Editing a nanobody against a FimD/PapC C-terminal domain

The target, a FimD/PapC C-terminal domain-containing protein from Morganellaceae: MKKGYKLLITLKTPDNKEIPLGAKATMGGDTEYLVSNFNTLYFIADKEKGDIRVTWKQDGNMQQCIIRYDITGTLPTNGIYITKLNCQREI

The starting binder, a nanobody of 119 residues: QVQLVESGGGLVQAGGSLRLSCAASGIIGSINASGWYRQAPGKERELVAGIAYFFDLEYYADSVKGRFTISRDNAKNTVYLQMNSLKPEDTAVYYCAALVFFSVIKEYWGQGTQVTVSS

Predicted structure:
């Protein structure tokens, strides 16, 4: 049985700017998800915790931030894990 | 069929106010977020304000902070944008957008309403 953890993530950025529509989110596999309006990401994860890399182009330059999530021991709402997470620029 | 209908746009002089409304109909599932984008001629569409419903988290473009206020009425499935201290540079077509979840998340857009701010 394949477990998929359905995450509905509201993203916060350090500068409070919206991540551009169509920014790509991945955990390093072949599957990519798109960031929706209002910094909202729907992501199906294989694990209860991990790092999601979000990438986009801004003024011709690649930008990224990292979401670190952990839903271990939490309960979903109607089968969905709803959370608010910072998308952090790496040093 | 989800439909978003904007209202409240128009012509207003600088320093004036307008209140935009966006009524959602045909909702199956739940609205997770909604708000407003705008597009001036020759420019890319940009976020104006949004609200993430589950957390009541509000987003504002820097250019409108302190002047615009987003709010919602869940009973009417309606989101509002109160626009105060309007400037000519606020002139644009304003689009309502909503994210609706029913087994998957879907993005919906209104047809847009014109806001024109004269000096």
């Amino acid at each position: 049985m394949k477990k998929g953890y359905k995450l509905l993530i509201t993203l916060k950025t350090p500068d409070n700017k919206e991540i551009p529509l169509g920014a790509k989110a991945t955990m390093g596999g072949d599957t990519e998800y798109l960031v929706s309006n209002f910094n909202t990401l729907y992501f199906i994860a294989d694990k209860e915790k991990g790092d999601i890399r979000v990438t986009w182009k801004q003024d011709g330059n690649m930008q990224q931030c990292i979401i670190r999530y952990d839903i271990t021991g939490t309960l979903p709402t109607n089968g969905i894990y709803i959370t608010k997470l910072n998308c952090q620029r790496e040093i | 069929q989800v439909q978003l209908v904007e209202s409240g746009g128009g012509l207003v002089q600088a320093g004036g106010s307008l209140r935009l409304s966006c009524a959602a109909s045909g909702i199956i599932g739940s609205i997770n977020a909604s708000g407003w984008y705008r597009q001036a001629p020759g420019k890319e569409r940009e976020l104006v304000a949004g609200i993430a419903y589950f957390f009541d988290l509000e987003y504002y473009a820097d250019s409108v902070k302190g002047r615009f206020t987003i709010s919602r009425d869940n009973a009417k499935n309606t989101v509002y944008l109160q626009m105060n201290s309007l400037k000519p540079e606020d002139t644009a077509v304003y689009y309502c957008a909503a994210l609706v979840f029913f087994s998957v998340i879907k993005e919906y857009w209104g047809q847009g309403t014109q806001v024109t701010v004269s000096s």

Numbering is sequential along each chain rather than following an antibody scheme. The site on the target includes strand residues Leu8, Thr10, Lys12, Ser36, Asn37, Thr40, Tyr42 and Ile82 to Lys84, and loop residues Glu18, Phe38 and Ile80. The binder meets it with all three CDR loops and part of its framework.

All structures and outcomes here come from computation, not measurement. Every edit is to the binder, and each mutant is built from and compared with the template, meaning the best design so far.

Problem: What happens when Tyr59 in CDR2 changes to Arg?

Solution: The modelled interface improves, and this mutant becomes the template. Tyr packs against target Phe38, whereas Arg hydrogen-bonds to target Asn16 and the backbones of Leu11 and Asn16, and rests against Asn39. A long hydrogen-bond donor seems to suit this polar patch, although binder Leu57 loses touch with target Lys12.

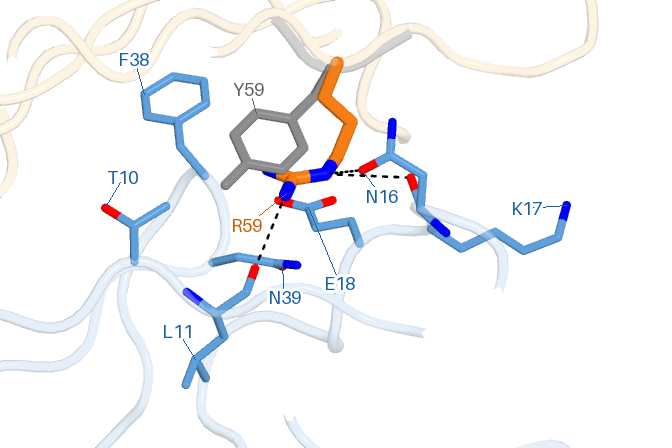
Tyr59 to Arg near target Leu11, Asn16, Phe38 and Asn39, with the old side chain gray, the new one orange and target residues blue. Dashes in these pictures mark polar contacts in a single prediction; the text goes by what most predictions agree on, which may be fewer bonds.

Problem: How does Gly35 to Gln in CDR1 fare with Phe55 to Leu in CDR2?

Solution: The pair is strongly disfavored by the calculation, which finds no reliable binding arrangement. In the template, Gly35 grazes target Phe38, and Phe55 covers target Thr10, Ile82, Thr83 and Lys84. Crowding at the first position or lost coverage at the second could be responsible.

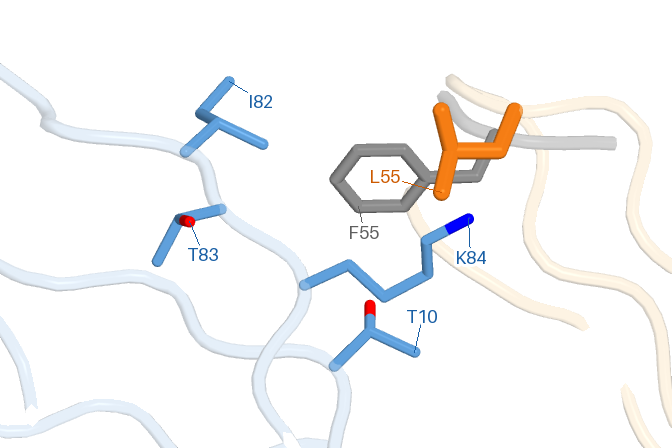
Phe55 to Leu, laid onto the template's pose, with target Thr10, Ile82, Thr83 and Lys84.

Problem: What follows from Gly35 to Asp with Ala98 to Asp in CDR3?

Solution: This mutant is far inferior by the score, and its placement is uncertain. Both original residues are tiny and only brush target Phe38. Two carboxylates near an aromatic ring may be costly to shield from water.

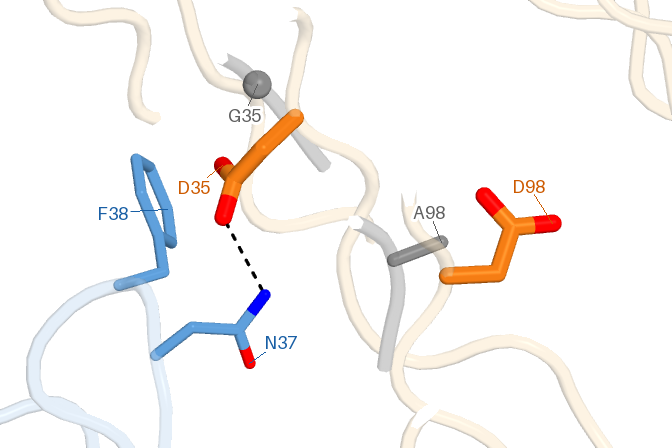
Gly35 to Asp and Ala98 to Asp near target Asn37 and Phe38.

Problem: What does Gly35 to Tyr do on its own?

Solution: The modelled interface deteriorates sharply, leaving no dependable pose. Since Gln, Asp and Tyr here all accompany large losses, the absence of a side chain probably leaves room for target Phe38. Only Tyr is tested alone.

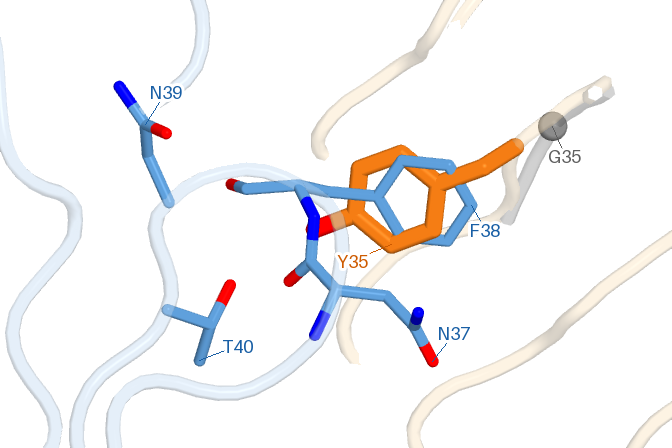
Gly35 to Tyr, laid onto the template's pose, with target Asn37 to Thr40.

Problem: How do Asn32 to Ile in CDR1 and Phe55 to Trp compare with the template?

Solution: They are favored by the calculation, and both carry forward. Ile32 keeps the contact with target Leu8 and makes it nonpolar. Trp55 covers the same target residues as Phe and adds a hydrogen bond to Thr10, which its ring NH allows. Binder Ile105 and Trp109 also gain contacts with target Leu8 and Leu21, respectively. Either edit could supply the benefit.

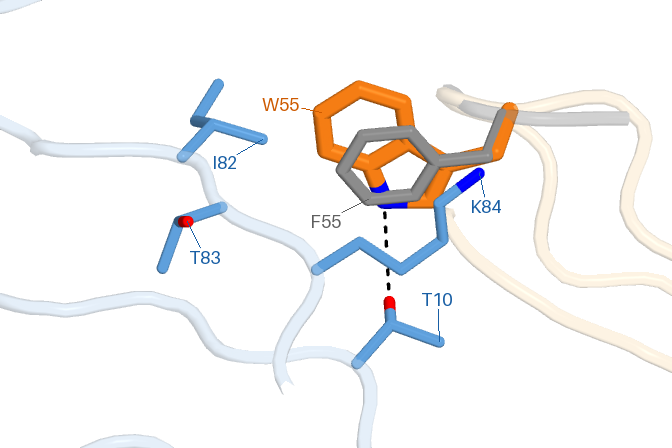
Phe55 to Trp beside target Thr10, Ile82, Thr83 and Lys84.

Problem: What is the effect of Ser34 to Tyr in CDR1?

Solution: By the score it is far inferior, and the binder cannot be placed with confidence. Ser34 has only marginal contact with target Phe38. A broad, rigid ring may not fit here or may distort the loop.

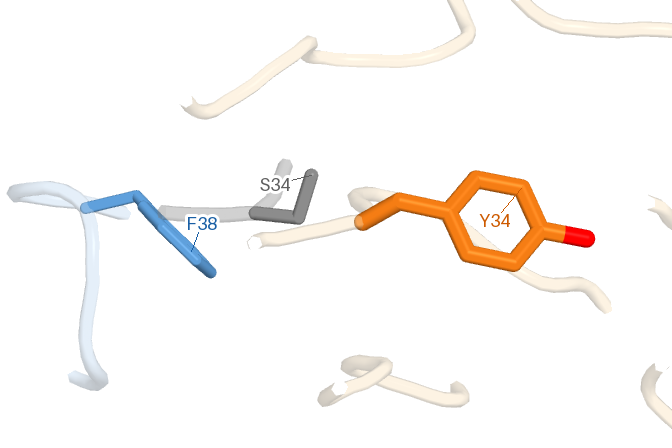
Ser34 to Tyr beside target Phe38.

Problem: What results from Ser34 to Asp with the CDR3 edits Val104 to Thr and Ile105 to Val?

Solution: The modelled interface deteriorates. Asp34 remains marginal and Thr104 settles against target Tyr42, but the shorter Val105 keeps Tyr42 while losing target Leu8. Hydrogen bonds shift elsewhere, and binder Arg59 loses its bond to the target Leu11 backbone. These losses may outweigh the gains.

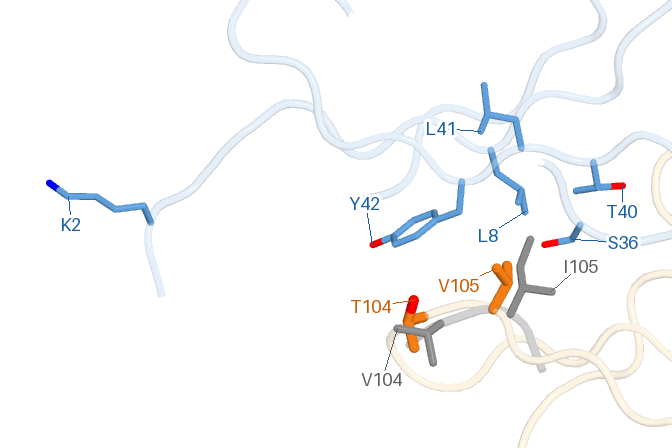
Ile105 to Val and Val104 to Thr near target Leu8, Thr40 and Tyr42.

Problem: How does Ile32 to Arg fare with Leu99 to Trp and Ser103 to Met in CDR3?

Solution: The calculation strongly disfavors the set and yields no trustworthy complex. Arg would put a charge beside target Leu8, and Trp would add bulk where Leu99 already meets target Ser36, Asn37, Phe38 and Thr40. Ser103 only skims target Tyr42. No single cause is isolated.

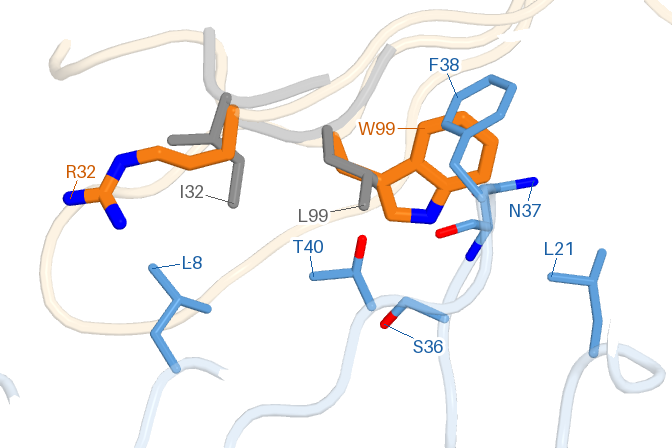
Leu99 to Trp and Ile32 to Arg, laid onto the template's pose, near target Leu8, Phe38 and Thr40.

Problem: What comes of Ser34 to Gly, Glu58 to Leu in CDR2, and Leu99 to Thr?

Solution: The mutant is about level by the score, so the template stays. Position 34 still grazes target Phe38, and position 58 has no lasting contact either way. Thr99 retains only target Thr40, but new hydrogen bonds from binder Glu107 to target Asn37 may compensate.

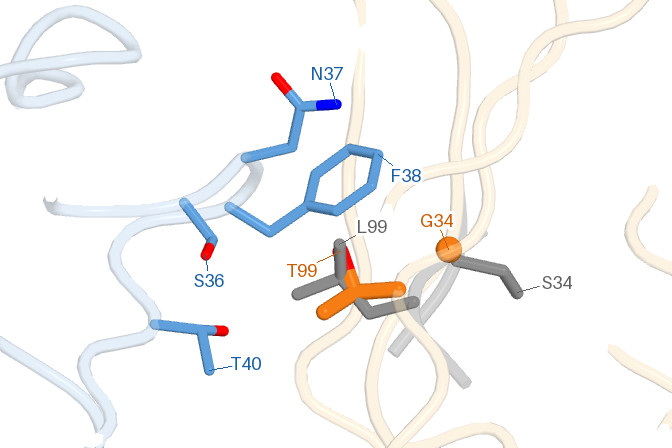
Leu99 to Thr and Ser34 to Gly near target Ser36, Asn37, Phe38 and Thr40.

Problem: What does Glu107 to Ser in CDR3 do?

Solution: The modelled interface holds roughly steady, and the edit is not kept. Glu hydrogen-bonds to target Ser36, while Ser bonds to target Asn37 instead. The even trade suggests that the negative charge is dispensable.

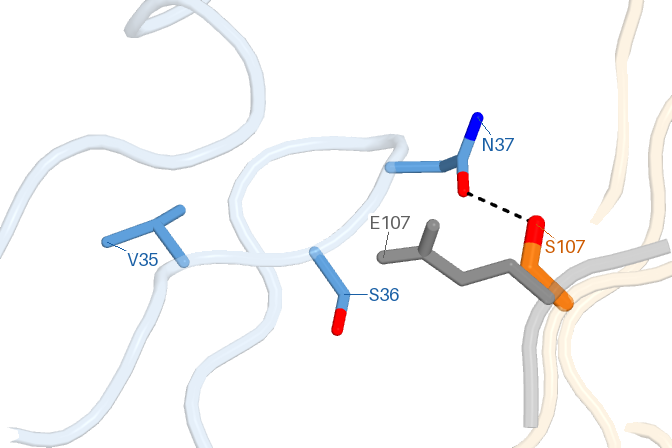
Glu107 to Ser beside target Val35, Ser36 and Asn37.

Problem: How does Ala33 to Glu in CDR1 fare with Glu107 to Tyr?

Solution: Together they are heavily disfavored by the calculation, and no convincing pose emerges. Ala33 lies against target Phe38, a likely poor setting for a larger, charged residue. Tyr107 also puts a ring in place of target Ser36's hydrogen-bond partner, so either edit may contribute.

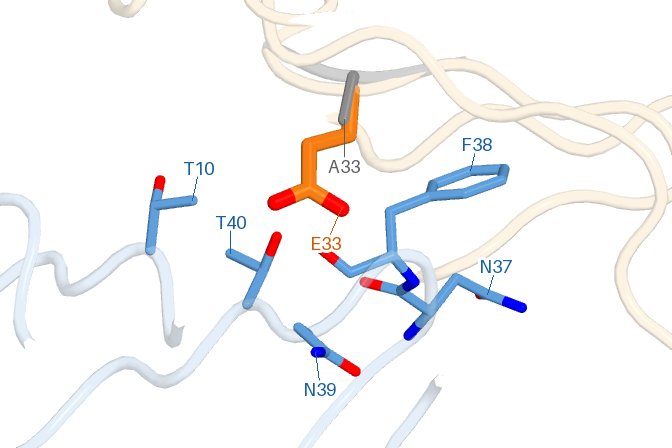
Ala33 to Glu, laid onto the template's pose, near target Asn37, Phe38 and Asn39.

Problem: What follows from Leu99 to Arg, Val104 to Ser and Glu107 to Arg?

Solution: The modelled interface deteriorates severely, and the binder's position is unresolved. Two long, positive side chains replace residues that contact target Ser36, plausibly crowding it and repelling each other. Val104 has little contact with target Tyr42 to lose.

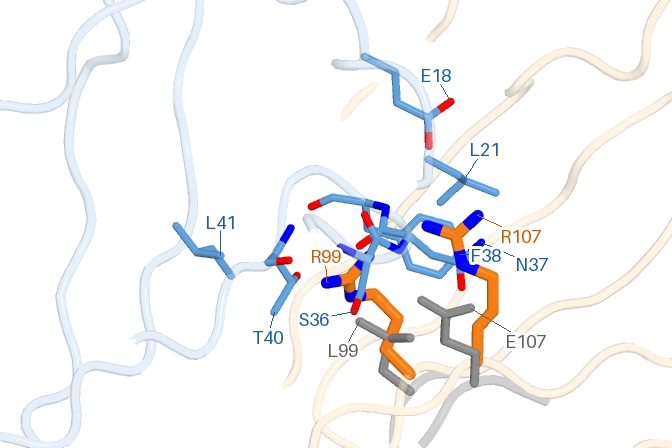
Leu99 to Arg and Glu107 to Arg, laid onto the template's pose, near target Ser36, Asn37 and Phe38.

Problem: What happens when Arg59 changes to Tyr in the present template?

Solution: The result is inferior by the score. Tyr packs against target Phe38 and Asn39 but gives up the hydrogen bonds to target Leu11 and Asn16. This reversal agrees with the first mutant and suggests that those bonds outweigh the aromatic contact.

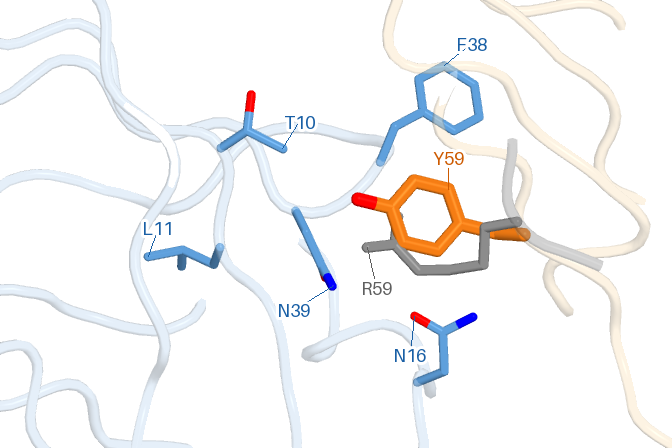
Arg59 to Tyr near target Leu11, Asn16, Phe38 and Asn39.

Problem: How do Ser34 to Lys, Arg59 to Lys and Leu99 to Phe fare?

Solution: They are strongly disfavored by the calculation, with no secure pose. Lys59 keeps the charge but lacks the branched donor group Arg offers target Leu11 and Asn16. The other edits add charge and bulk near target Phe38, so this is no clean test of Lys59.

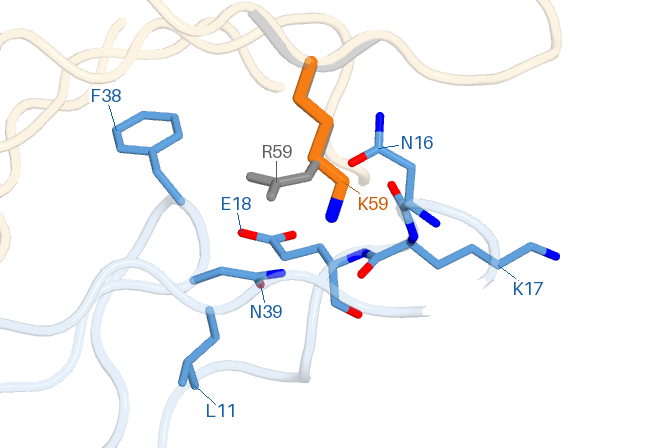
Arg59 to Lys, laid onto the template's pose, near target Leu11, Asn16 and Asn39.

Problem: What is the effect of Gly50 to Ile in CDR2?

Solution: This single edit is far inferior by the score and leaves the docking uncertain. Like Gly35, Gly50 only just reaches target Phe38. A branched side chain probably takes space the ring needs, so sparse contact need not mean spare room.

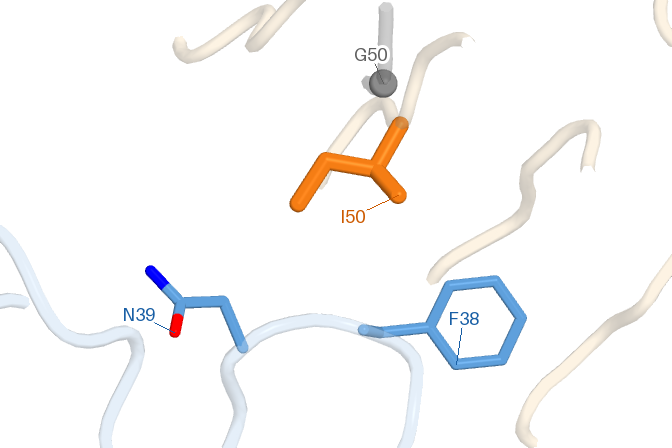
Gly50 to Ile beside target Phe38 and Asn39.

Problem: What results from Phe54 to Ile in CDR2 with Ala97 to Trp and Ile105 to Tyr in CDR3?

Solution: The modelled interface deteriorates greatly, and no reliable arrangement is found. The original residues contact target Ile82, Phe38, and Leu8 with Tyr42, respectively. Trp in place of a methyl group against Phe38 is a likely obstacle, though the edits are not separated.

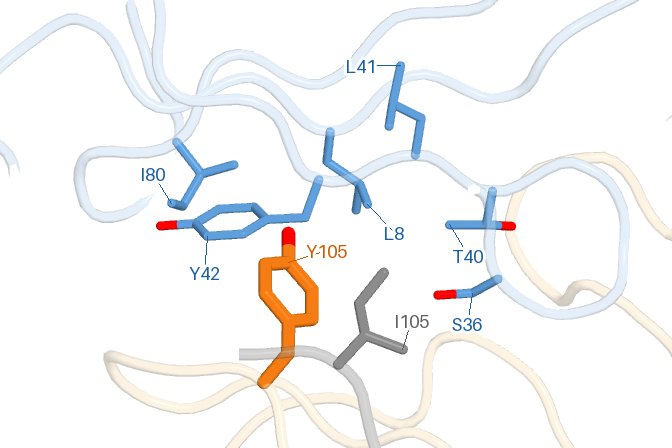
Ile105 to Tyr, laid onto the template's pose, near target Leu8, Thr40 and Tyr42.

Problem: How do Ser34 to Met, Ile105 to Leu and Glu107 to Thr fare?

Solution: The mutant is superior by the score and becomes the template. Leu105 adds target Thr40 to its contacts with Leu8 and Tyr42, suggesting a better-fitting shape. Thr107 trades target Ser36 for a hydrogen bond and packing with Asn37, while binder Leu99 loses Asn37. Flexible Met34 still only grazes target Phe38, so the contacts do not explain its role. The credit belongs to the set.

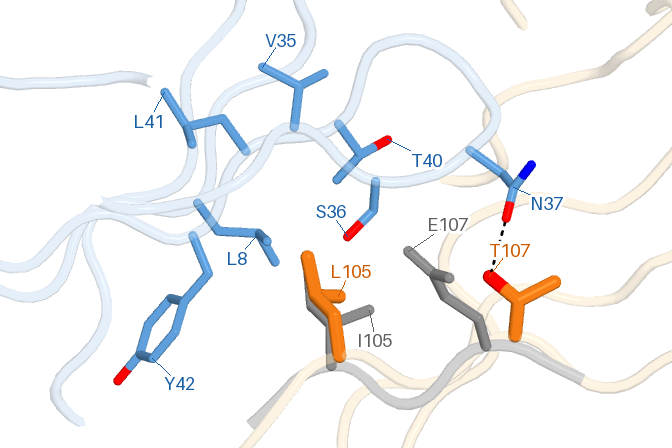
Ile105 to Leu and Glu107 to Thr near target Leu8, Asn37, Thr40 and Tyr42.

Problem: What comes of Arg59 to Phe with Leu105 to His?

Solution: The calculation strongly disfavors this pair. Phe59 packs against target Phe38 and Asn39 but cannot keep the bond to the target Leu11 backbone. His105 bonds to target Ser36 and retains Tyr42, yet loses Leu8 and Thr40. Each edit seems to give up the chemistry its site prefers.

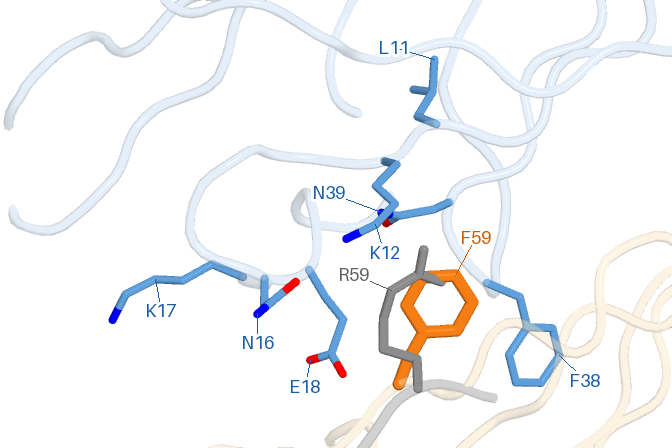
Arg59 to Phe near target Leu11, Phe38 and Asn39.

Problem: What happens with Phe54 to Trp and Leu57 to Arg, both in CDR2?

Solution: The modelled interface deteriorates. Trp54 keeps target Ile82 and adds Thr77. However, Leu57, which again rests against target Lys12 in this template, gives way to a positive charge near target Lys12 and Lys84. Repulsion is a likely cause, and binder Arg59 also loses its bond to the target Leu11 backbone.

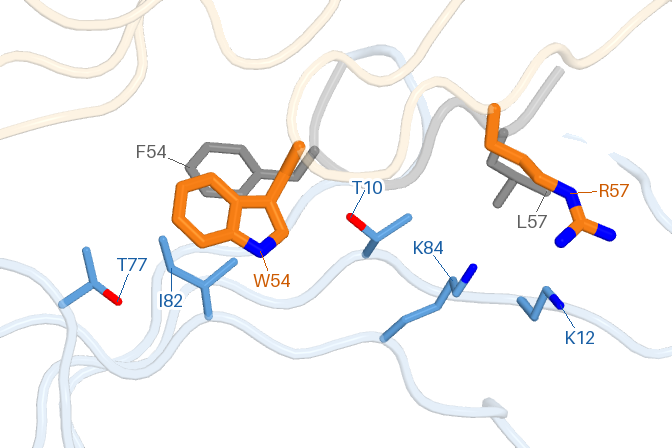
Leu57 to Arg and Phe54 to Trp near target Lys12, Thr77, Ile82 and Lys84.

The best design carries Asn32 to Ile, Ser34 to Met, Phe55 to Trp, Tyr59 to Arg, Ile105 to Leu and Glu107 to Thr. It is far superior to the start by the score, and its interface is predicted with confidence.

Its sequence: QVQLVESGGGLVQAGGSLRLSCAASGIIGSIIAMGWYRQAPGKERELVAGIAYFWDLERYADSVKGRFTISRDNAKNTVYLQMNSLKPEDTAVYYCAALVFFSVLKTYWGQGTQVTVSS

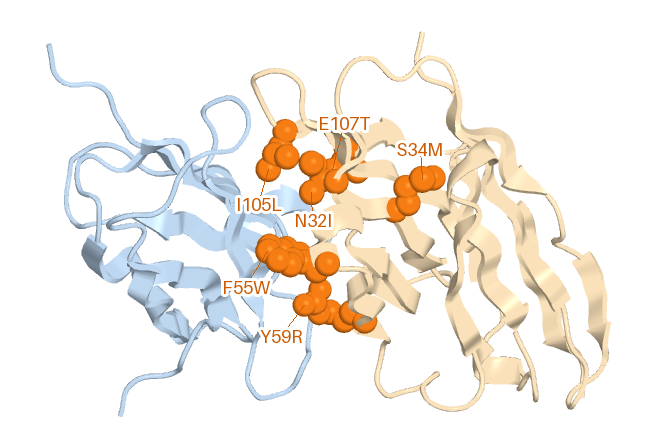
The whole final complex, with the target pale blue, the binder pale orange and side chains that differ from the start as orange spheres.

The predictions favor a binder that leaves room for target Phe38, with Gly35, Gly50, Ala33 and Ala97 staying small while Tyr37, Leu47 and Leu99 pack around the ring. They favor aliphatic residues at binder positions 32 and 105 against target Leu8, and aromatic Phe54, Trp55 and Phe101 over the target surface spanning Thr10, Tyr42 and Ile80 to Lys84.

The polar contacts come from binder Arg59 to the target Leu11 backbone, Tyr37 to target Glu18 and Asn37, and a small hydroxyl residue at 107 to target Asn37. The final model also has a salt bridge from binder Asp62 to target Lys17. Arg59 has the clearest support among the retained edits, since the others arrive in groups.

The calculations argue against added bulk at binder positions 35 and 50 and against Tyr at 34 or 59. Less directly, they argue against large rings or charges crowding target Phe38, a shorter or polar residue at binder position 105, and positive charge facing target Lys12 and Lys84.